Side-chain swaps in a minibinder against ribosomal subunit interface protein

The target was ribosomal subunit interface protein from the Microgenomates group.

Target sequence: MNLQITGDRIHLTPTIKTLIDEKIDQRISKFLTHLSPDIQVAAIRIQKEKLGLFKVNFDMTLPGKEHVYAETEHILLESALVDLSHQVEKQIKKYCHRS

Starting binder sequence: SIMAVLIKAGMTPTSAQLLIEQMEQDGEEGKEFAKNQFSAVVALRKARRAAGGAEEEEEEEEEEALAKAPEEDDEELLEELERALRAA

This is the structural model for those sequences.
Amino acid sequence: MNLQITGDRIHLTPTIKTLIDEKIDQRISKFLTHLSPDIQVAAIRIQKEKLGLFKVNFDMTLPGKEHVYAETEHILLESALVDLSHQVEKQIKKYCHRS
Amino acid sequence: SIMAVLIKAGMTPTSAQLLIEQMEQDGEEGKEFAKNQFSAVVALRKARRAAGGAEEEEEEEEEEALAKAPEEDDEELLEELERALRAA
Repeated sequence: MNLQITGDRIHLTPTIKTLIDEKIDQRISKFLTHLSPDIQVAAIRIQKEKLGLFKVNFDMTLPGKEHVYAETEHILLESALVDLSHQVEKQIKKYCHRS
Repeated sequence: SIMAVLIKAGMTPTSAQLLIEQMEQDGEEGKEFAKNQFSAVVALRKARRAAGGAEEEEEEEEEEALAKAPEEDDEELLEELERALRAA
């Protein structure tokens, strides 16, 4: 899966990139194996918010004008990414059942 | 030692490493963010202990780590973090 990662006021360190790979890419990619790799493109944005919160969002367009979008906030970035992955997975599974 | 303090409060190694890396990049501003986040983590583990202390079915490694954190005074943990940050 081709993930475009953007950080707002956060440095995209190897730890963050590895975490995204483990919590998002690996979990979601297994539901997209029937799609061409060329269309497995998504955007992830990570933002530091006030009071120590992280906001994360995921945006992907799938064939047939289907749009997968999720966002969540958490004090811990690892938990935010896991919550995000569950929301994205739910939407992708719905899409795959129609296909 | 910063790593040790963060783990003592109940952060996973991954979450603790992430925070240390951000502090290294941001200097004093990063230390302030780390203090705010650490205070929120300590408050979260305190709230979970007050709510029951029972281990729930958790899918997340972070949530389980917070539930199993050793019983330690929150003020002592914050003082340890501040000492570790000054030493860094």

Every structure and binding outcome described here was computed rather than measured.

The first candidate made four swaps in the starting binder: p.Leu18Tyr, p.Gln22His, p.Ala40Thr and p.Glu61Asp. Predicted affinity fell, so the starting design remained the template, the best design so far. In binder helix 2, Leu18 had rested on target Ile16 and Leu77, and Gln22 had hydrogen-bonded to the backbone of target His11. Bulky rings may have fitted poorly there, but the candidate could not be placed reliably and no swap could be singled out.

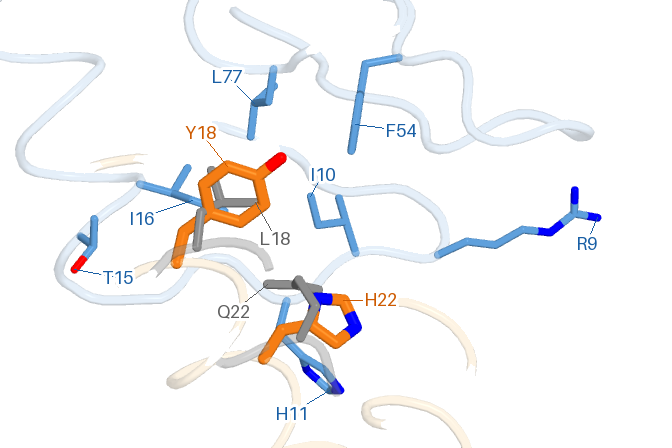
The p.Leu18Tyr and p.Gln22His swaps near target His11, Ile16 and Leu77, with old side chains gray, new ones orange and target residues blue. Only one of the repeated predictions is pictured each time, with dashes for its possible hydrogen bonds; only those that persist from model to model count as bonds in the text.

With p.Asn36Met and p.Val41Ile in helix 3, predicted affinity held steady. The original side chains had only grazed the target, whereas the larger ones reached target Leu51 and Leu76, respectively. This nonpolar contact brought no evident benefit, and neither swap was kept.

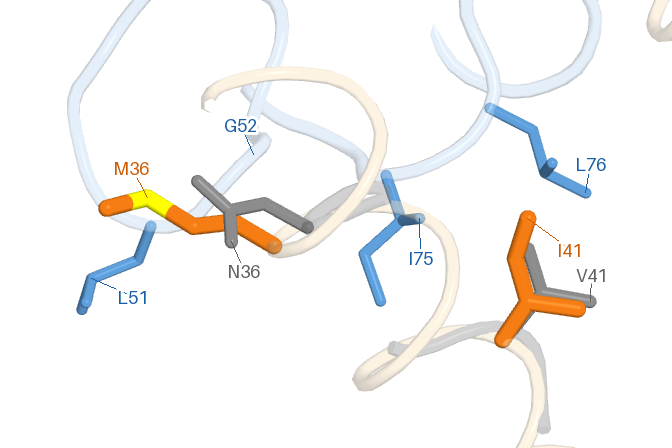
The p.Asn36Met and p.Val41Ile swaps beside target Leu51, Gly52, Ile75 and Leu76.

The helix 3 swap p.Gln37Asn raised predicted affinity and entered the template. Binder Gln37 had lain against target Phe54 and hydrogen-bonded to the backbone of Ile75. Asparagine, one methylene shorter, left Phe54 but bonded to the backbones of both Gly52 and Ile75. Its amide seemed well placed to bridge these target loops, although helix 2 lost some packing.

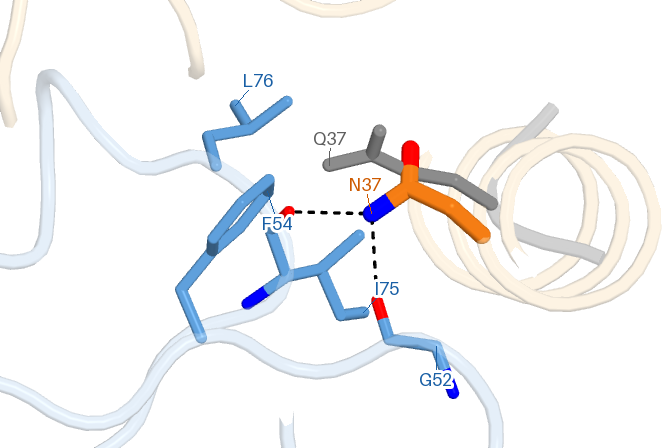
The p.Gln37Asn swap with target Gly52, Phe54, Ile75 and Leu76.

When p.Ser15His was paired with p.Glu60Thr, predicted affinity rose, and both were carried forward. In helix 2, position 15 traded a hydrogen bond to target Glu78 for packing against Leu76. In a binder loop, Thr60 kept contact with target Ser79 and Val82, added a hydrogen bond to Ser79 and touched Glu78. Removing a negative charge near Glu78 may have helped, though neither swap was tested alone.

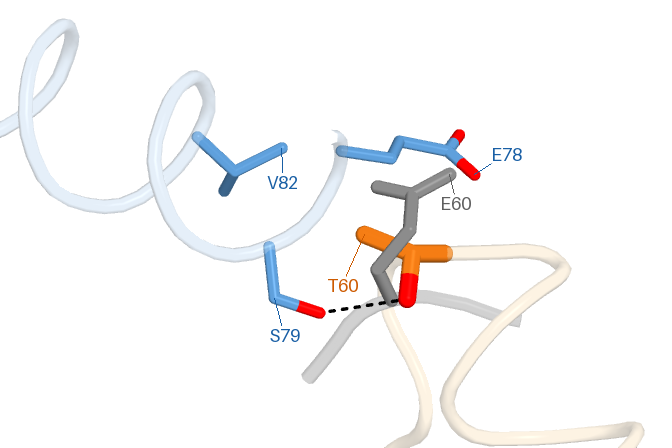
The p.Glu60Thr swap near target Glu78, Ser79 and Val82, with the old binder overlaid on the new pose.

Combining p.His15Glu and p.Asn37Tyr made predicted affinity fall sharply, and the pair was dropped. No dependable complex emerged. Tyrosine was probably too large to reproduce the backbone bridge of binder Asn37, and Glu15 may have been repelled by target Glu78.

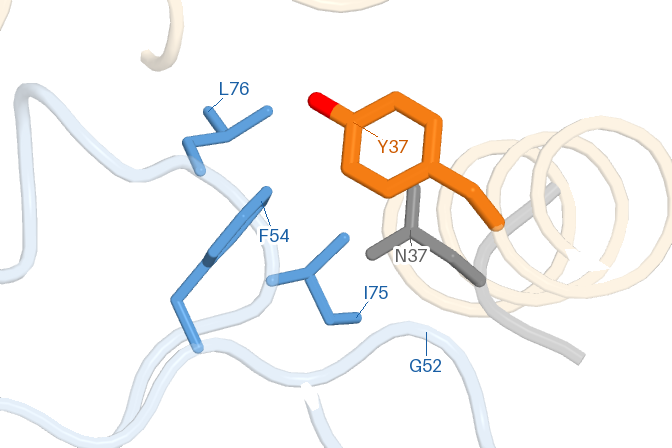
The p.Asn37Tyr swap with target Gly52, Phe54, Ile75 and Leu76.

A candidate carrying p.Phe33Leu and p.Glu62Arg fell below the template in predicted affinity. In helix 3, Phe33 had covered target Lys48, Gly52, Leu53 and Phe54, while the smaller leucine reached only Lys48. In helix 4, Glu62 had accepted hydrogen bonds from the target backbone at Leu77 through Ser79. Arginine, whose side chain donates such bonds, found no stable partner. Either loss could have accounted for the decline.

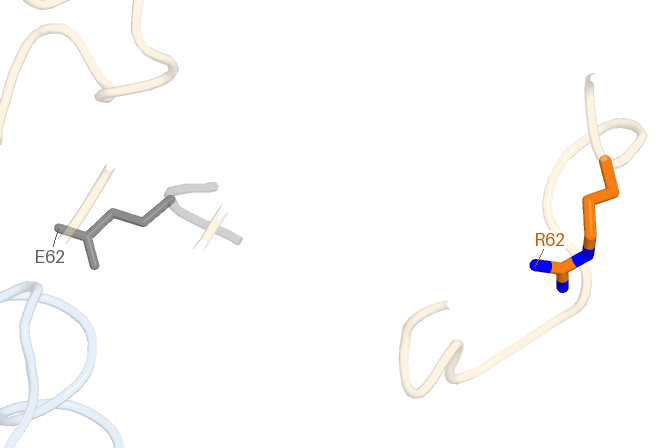
The p.Glu62Arg swap, with the old binder overlaid on the new pose and no target residue near enough to draw.

The swaps p.Gln25Asn and p.Ala40Val lowered predicted affinity and were set aside. Shortening the amide in helix 2 preserved packing against target His11 but removed the hydrogen bond to it. In helix 3, Val40 still met target Ile75, while neighboring binder Asn36 and Val41 lost packing, suggesting that the added bulk shifted the helix.

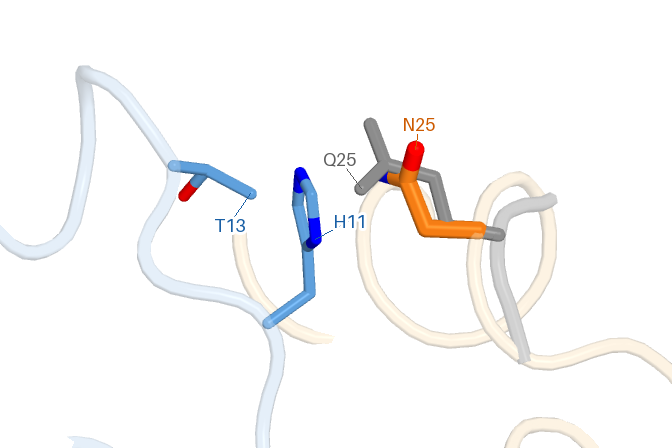
The p.Gln25Asn swap near target His11 and Thr13, with the old binder overlaid on the new pose.

After p.Arg49Lys and p.Glu62Asp, predicted affinity rose, and this candidate became the template. Position 49 in helix 3 made no lasting target contact in either form. Asp62 stayed against target Leu76 and Glu78 and bonded to Glu78 through its own backbone, but gave up the glutamate's hydrogen bonds and remained near a like charge. The benefit may have been indirect, since binder Leu18, Glu21 and Gln22 gained contacts with target Leu77, Thr15 and Ile10, respectively.

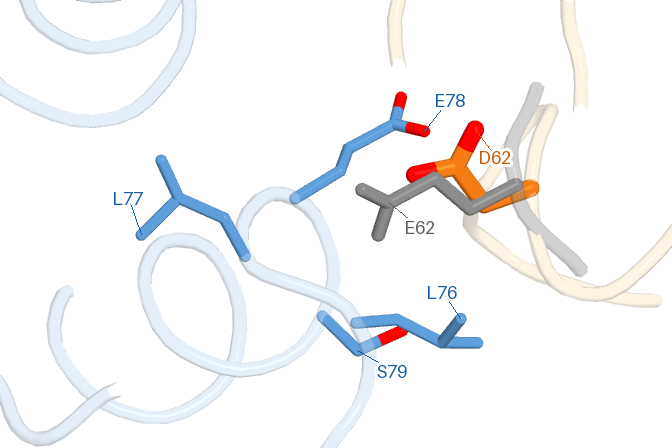
The p.Glu62Asp swap beside target Leu76, Leu77, Glu78 and Ser79.

On its own, p.Glu21Gln in helix 2 caused predicted affinity to fall. Binder Glu21 had hydrogen-bonded to target Thr13 and Thr15, whereas glutamine merely touched His11. The two side chains are similar in size, so the carboxylate probably mattered: it accepts hydrogen bonds well and suits the partial positive charge at the start of a helix, where these threonines sat. Glu21 was retained.

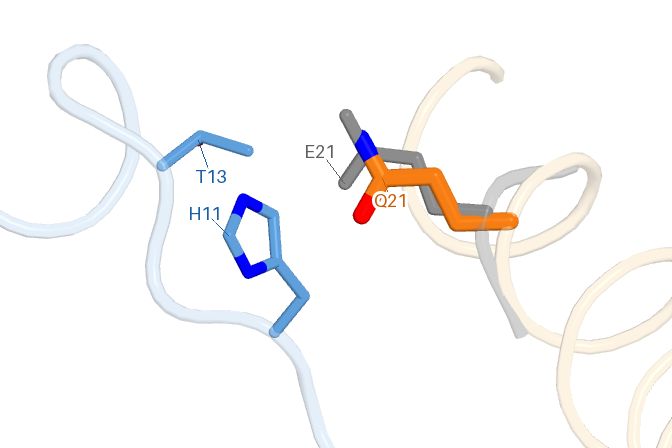
The p.Glu21Gln swap near target His11 and Thr13, with the old binder overlaid on the new pose.

Together, p.Gln25Ala and p.Phe33Met left predicted affinity about level, and the template stood. Binder Ala25 still touched target His11. Met33 kept target Lys48 and Phe54 and exchanged Gly52 and Leu53 for Ile10, suggesting that a long, flexible nonpolar chain could stand in for the ring.

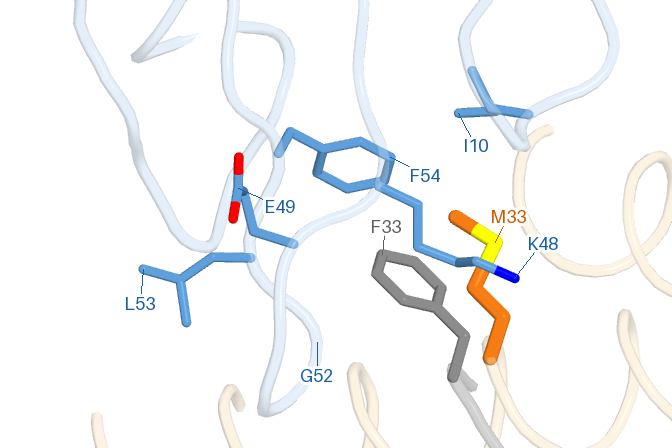
The p.Phe33Met swap among target Ile10, Lys48, Gly52, Leu53 and Phe54.

Tested alone, p.Gln25Ala made no appreciable difference to predicted affinity and was not adopted. In this template, Gln25 lay against target His11 without a hydrogen bond, and a methyl group apparently served as well.

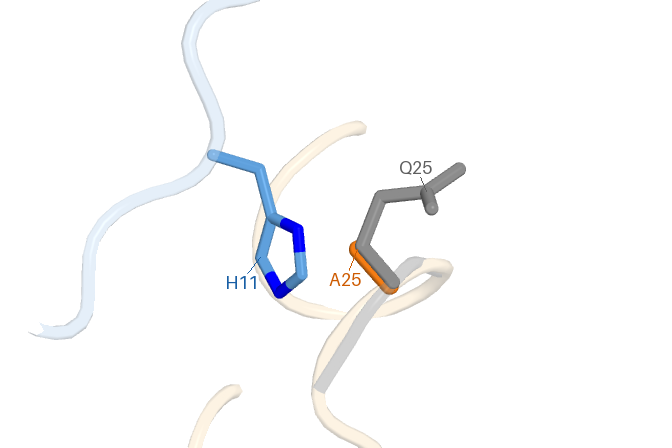
The p.Gln25Ala swap beside target His11.

The swaps p.Thr60Glu and p.Asp62Glu restored two starting residues, and predicted affinity fell. Binder Glu62 recovered hydrogen bonds to target Glu78 and Ser79, but position 60 lost its bond to Ser79 and brought another negative charge near Glu78. Binder Glu59 also disengaged from target Val82 and His86. Charge crowding plausibly outweighed the recovered bonds, and the template kept Thr60 and Asp62.

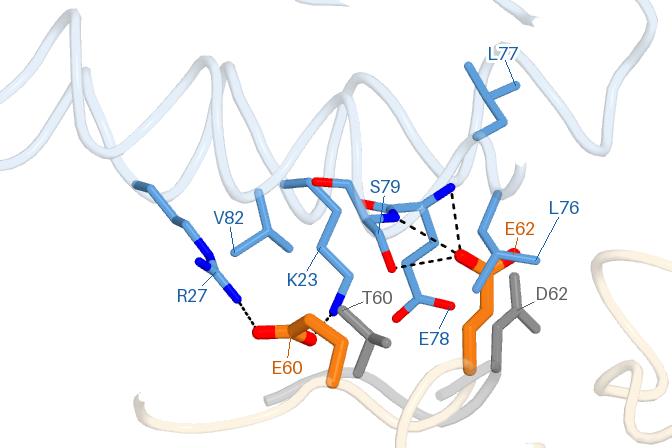
The p.Thr60Glu and p.Asp62Glu swaps with target Leu76, Glu78, Ser79 and Val82.

With p.Leu18Ser, predicted affinity fell. Binder Leu18 had nestled against target Phe54 and Leu77, which the small, polar serine scarcely reached. This hydrophobic patch appeared to need nonpolar cover, and leucine stayed.

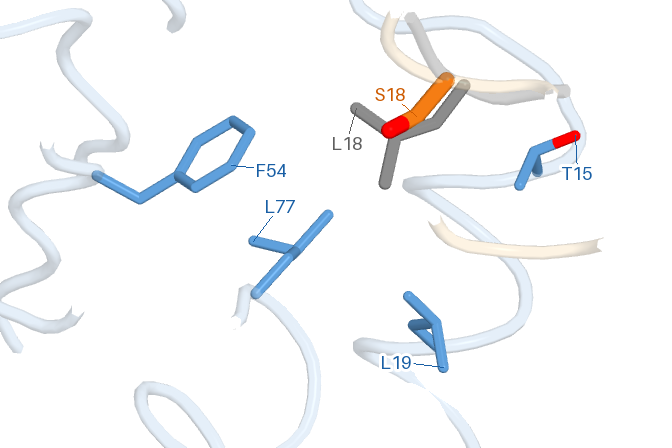
The p.Leu18Ser swap near target Thr15, Leu19, Phe54 and Leu77.

The next candidate carried p.Lys46Arg in helix 3 and p.Glu79Arg in helix 5. Predicted affinity rose, and both joined the template. Neither binder position engaged the target consistently before or after. Binder His15 regained packing against target Leu76, but the contacts did not otherwise explain the rise.

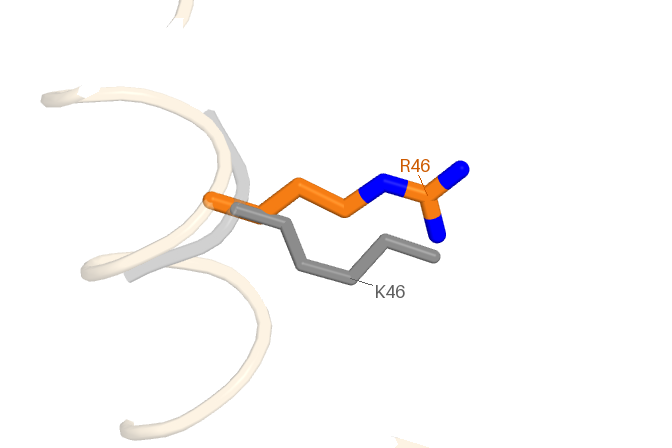
The p.Lys46Arg swap, with no target residue near enough to draw.

Introducing p.Glu21Leu with p.Val41Ser brought a steep fall in predicted affinity, and both were discarded. The modelled binding position was unreliable. Binder Val41 had only brushed target Ile75 and Leu76, so the likelier cause was leucine's inability to replace the hydrogen bonds to target Thr13 and Thr15.

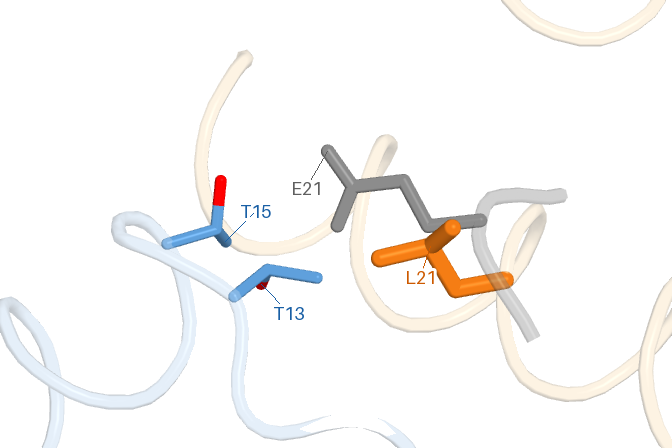
The p.Glu21Leu swap beside target Thr13 and Thr15.

For p.Glu21Asn with p.Glu59Met, predicted affinity fell, leaving the template unchanged. The short, neutral Asn21 lost the bonds to the target threonines. In the binder loop, Met59 lost both the packing against target Val82 and His86 and the hydrogen bond to His86. New salt bridges to target Arg9 and Arg27 elsewhere evidently did not compensate.

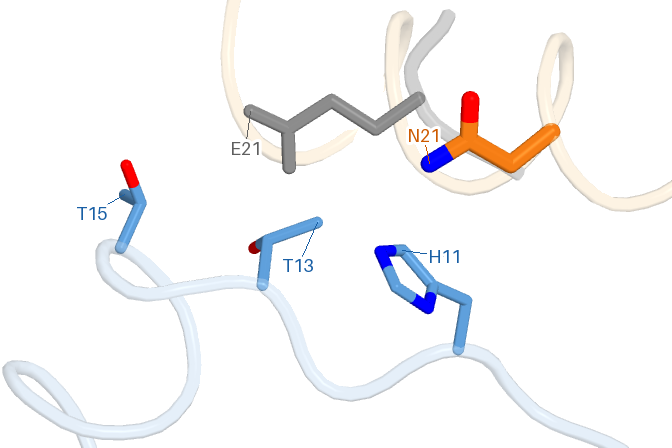
The p.Glu21Asn swap with target His11, Thr13 and Thr15.

A candidate combining p.Leu18Ala, p.Phe33Glu, p.Ala40Val and p.Leu44Gln fell far below the template in predicted affinity. It gave no trustworthy complex. The original residues had together covered target Ile16, Phe54, Ile75, Leu76 and Leu77, so shrinking Leu18 and putting charged or polar groups at binder positions 33 and 44 probably undermined the hydrophobic center of the interface.

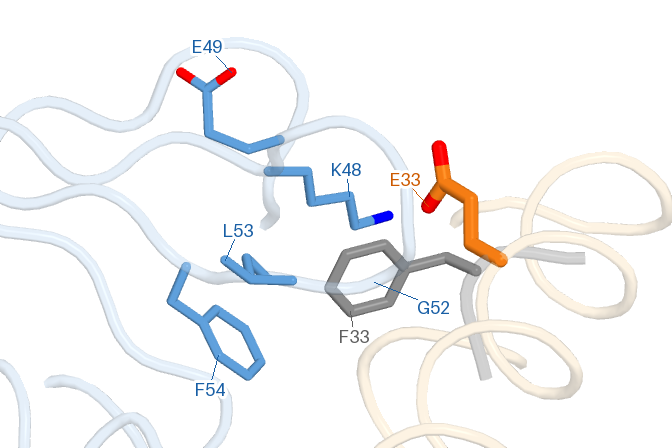
The p.Phe33Glu swap near target Lys48, Gly52, Leu53 and Phe54, with the candidate overlaid on the earlier design's pose.

Under p.Gln22Tyr, p.Asp26Ser, p.Phe33Tyr and p.Asn37Ser, predicted affinity fell heavily, and none was kept. Binder Tyr22 lost the bond to the target His11 backbone, and Ser26 lost a hydrogen bond to His11 and a salt bridge with Lys48. Ser37 no longer bridged target Gly52 and Ile75. Tyr33 added a bond to the target Leu53 backbone, apparently too little to offset these losses.

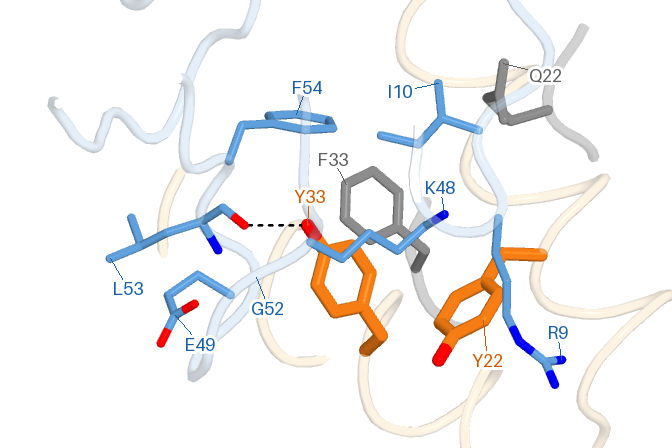
The p.Phe33Tyr and p.Gln22Tyr swaps among target Arg9, Lys48, Gly52, Leu53 and Phe54.

With p.Lys8Arg, p.Gln25Ala, p.Phe33Met and p.Ala67Leu, predicted affinity rose, and all four were adopted. Binder Ala25 touched target His11, and Met33 lay against Lys48 and Phe54, but that pair had been neutral on an earlier template. Arg8 in helix 1 and Leu67 in helix 4 had no persistent target partners. Binder Glu63 gained packing against target Leu76, while Asp26 traded its hydrogen bond to His11 for packing. These contacts left the source of the gain unclear.

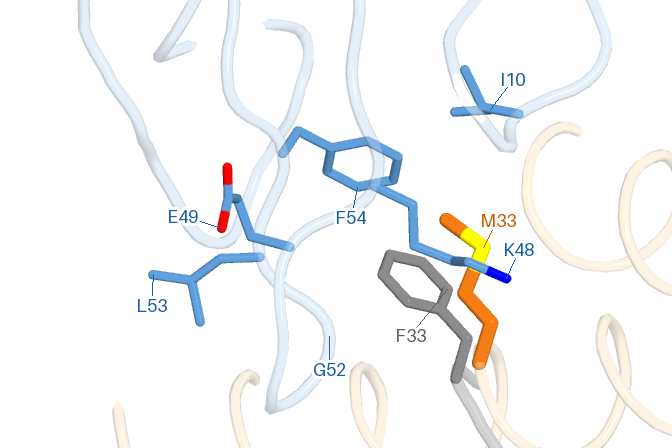
The p.Phe33Met swap with target Ile10, Lys48, Gly52 and Phe54.

This candidate was the best overall, with predicted affinity far above that of the start and a confidently modelled interface. It carried p.Lys8Arg, p.Ser15His, p.Gln25Ala, p.Phe33Met, p.Gln37Asn, p.Lys46Arg, p.Arg49Lys, p.Glu60Thr, p.Glu62Asp, p.Ala67Leu and p.Glu79Arg.

Final binder sequence: SIMAVLIRAGMTPTHAQLLIEQMEADGEEGKEMAKNNFSAVVALRRARKAAGGAEEEEETEDEEALLKAPEEDDEELLRELERALRAA

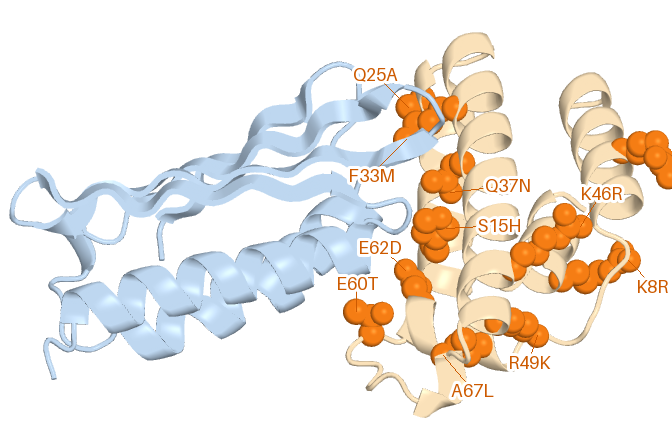
The whole final complex, with the target pale blue, the binder pale orange and side chains that differ from the start as orange spheres.

Overall, the predictions favored a hydrophobic center flanked by well-placed hydrogen bonds. The center comprised binder Leu18 against target Ile16, Phe54 and Leu77, phenylalanine or methionine at binder position 33 against Lys48 and Phe54, and binder Ala40, Val41 and Leu44 around target Ile75. The preferred polar groups were a glutamate at binder position 21 for target Thr13 and Thr15, and an asparagine at 37 for the Gly52 and Ile75 backbones. Binder Gln22 and Glu59 bonded to target His11 and His86, respectively, while position 25 tolerated alanine. Near target Glu78 and Ser79, the predictions favored neutral Thr60 alongside the short Asp62.

The predictions disfavored a small polar residue at binder position 18 and loss of the carboxylate at 21. On the less direct evidence of combined swaps, they also argued against tyrosine or serine at 37, arginine at 62, charged or polar replacements in the hydrophobic center, and additional negative charge near target Glu78.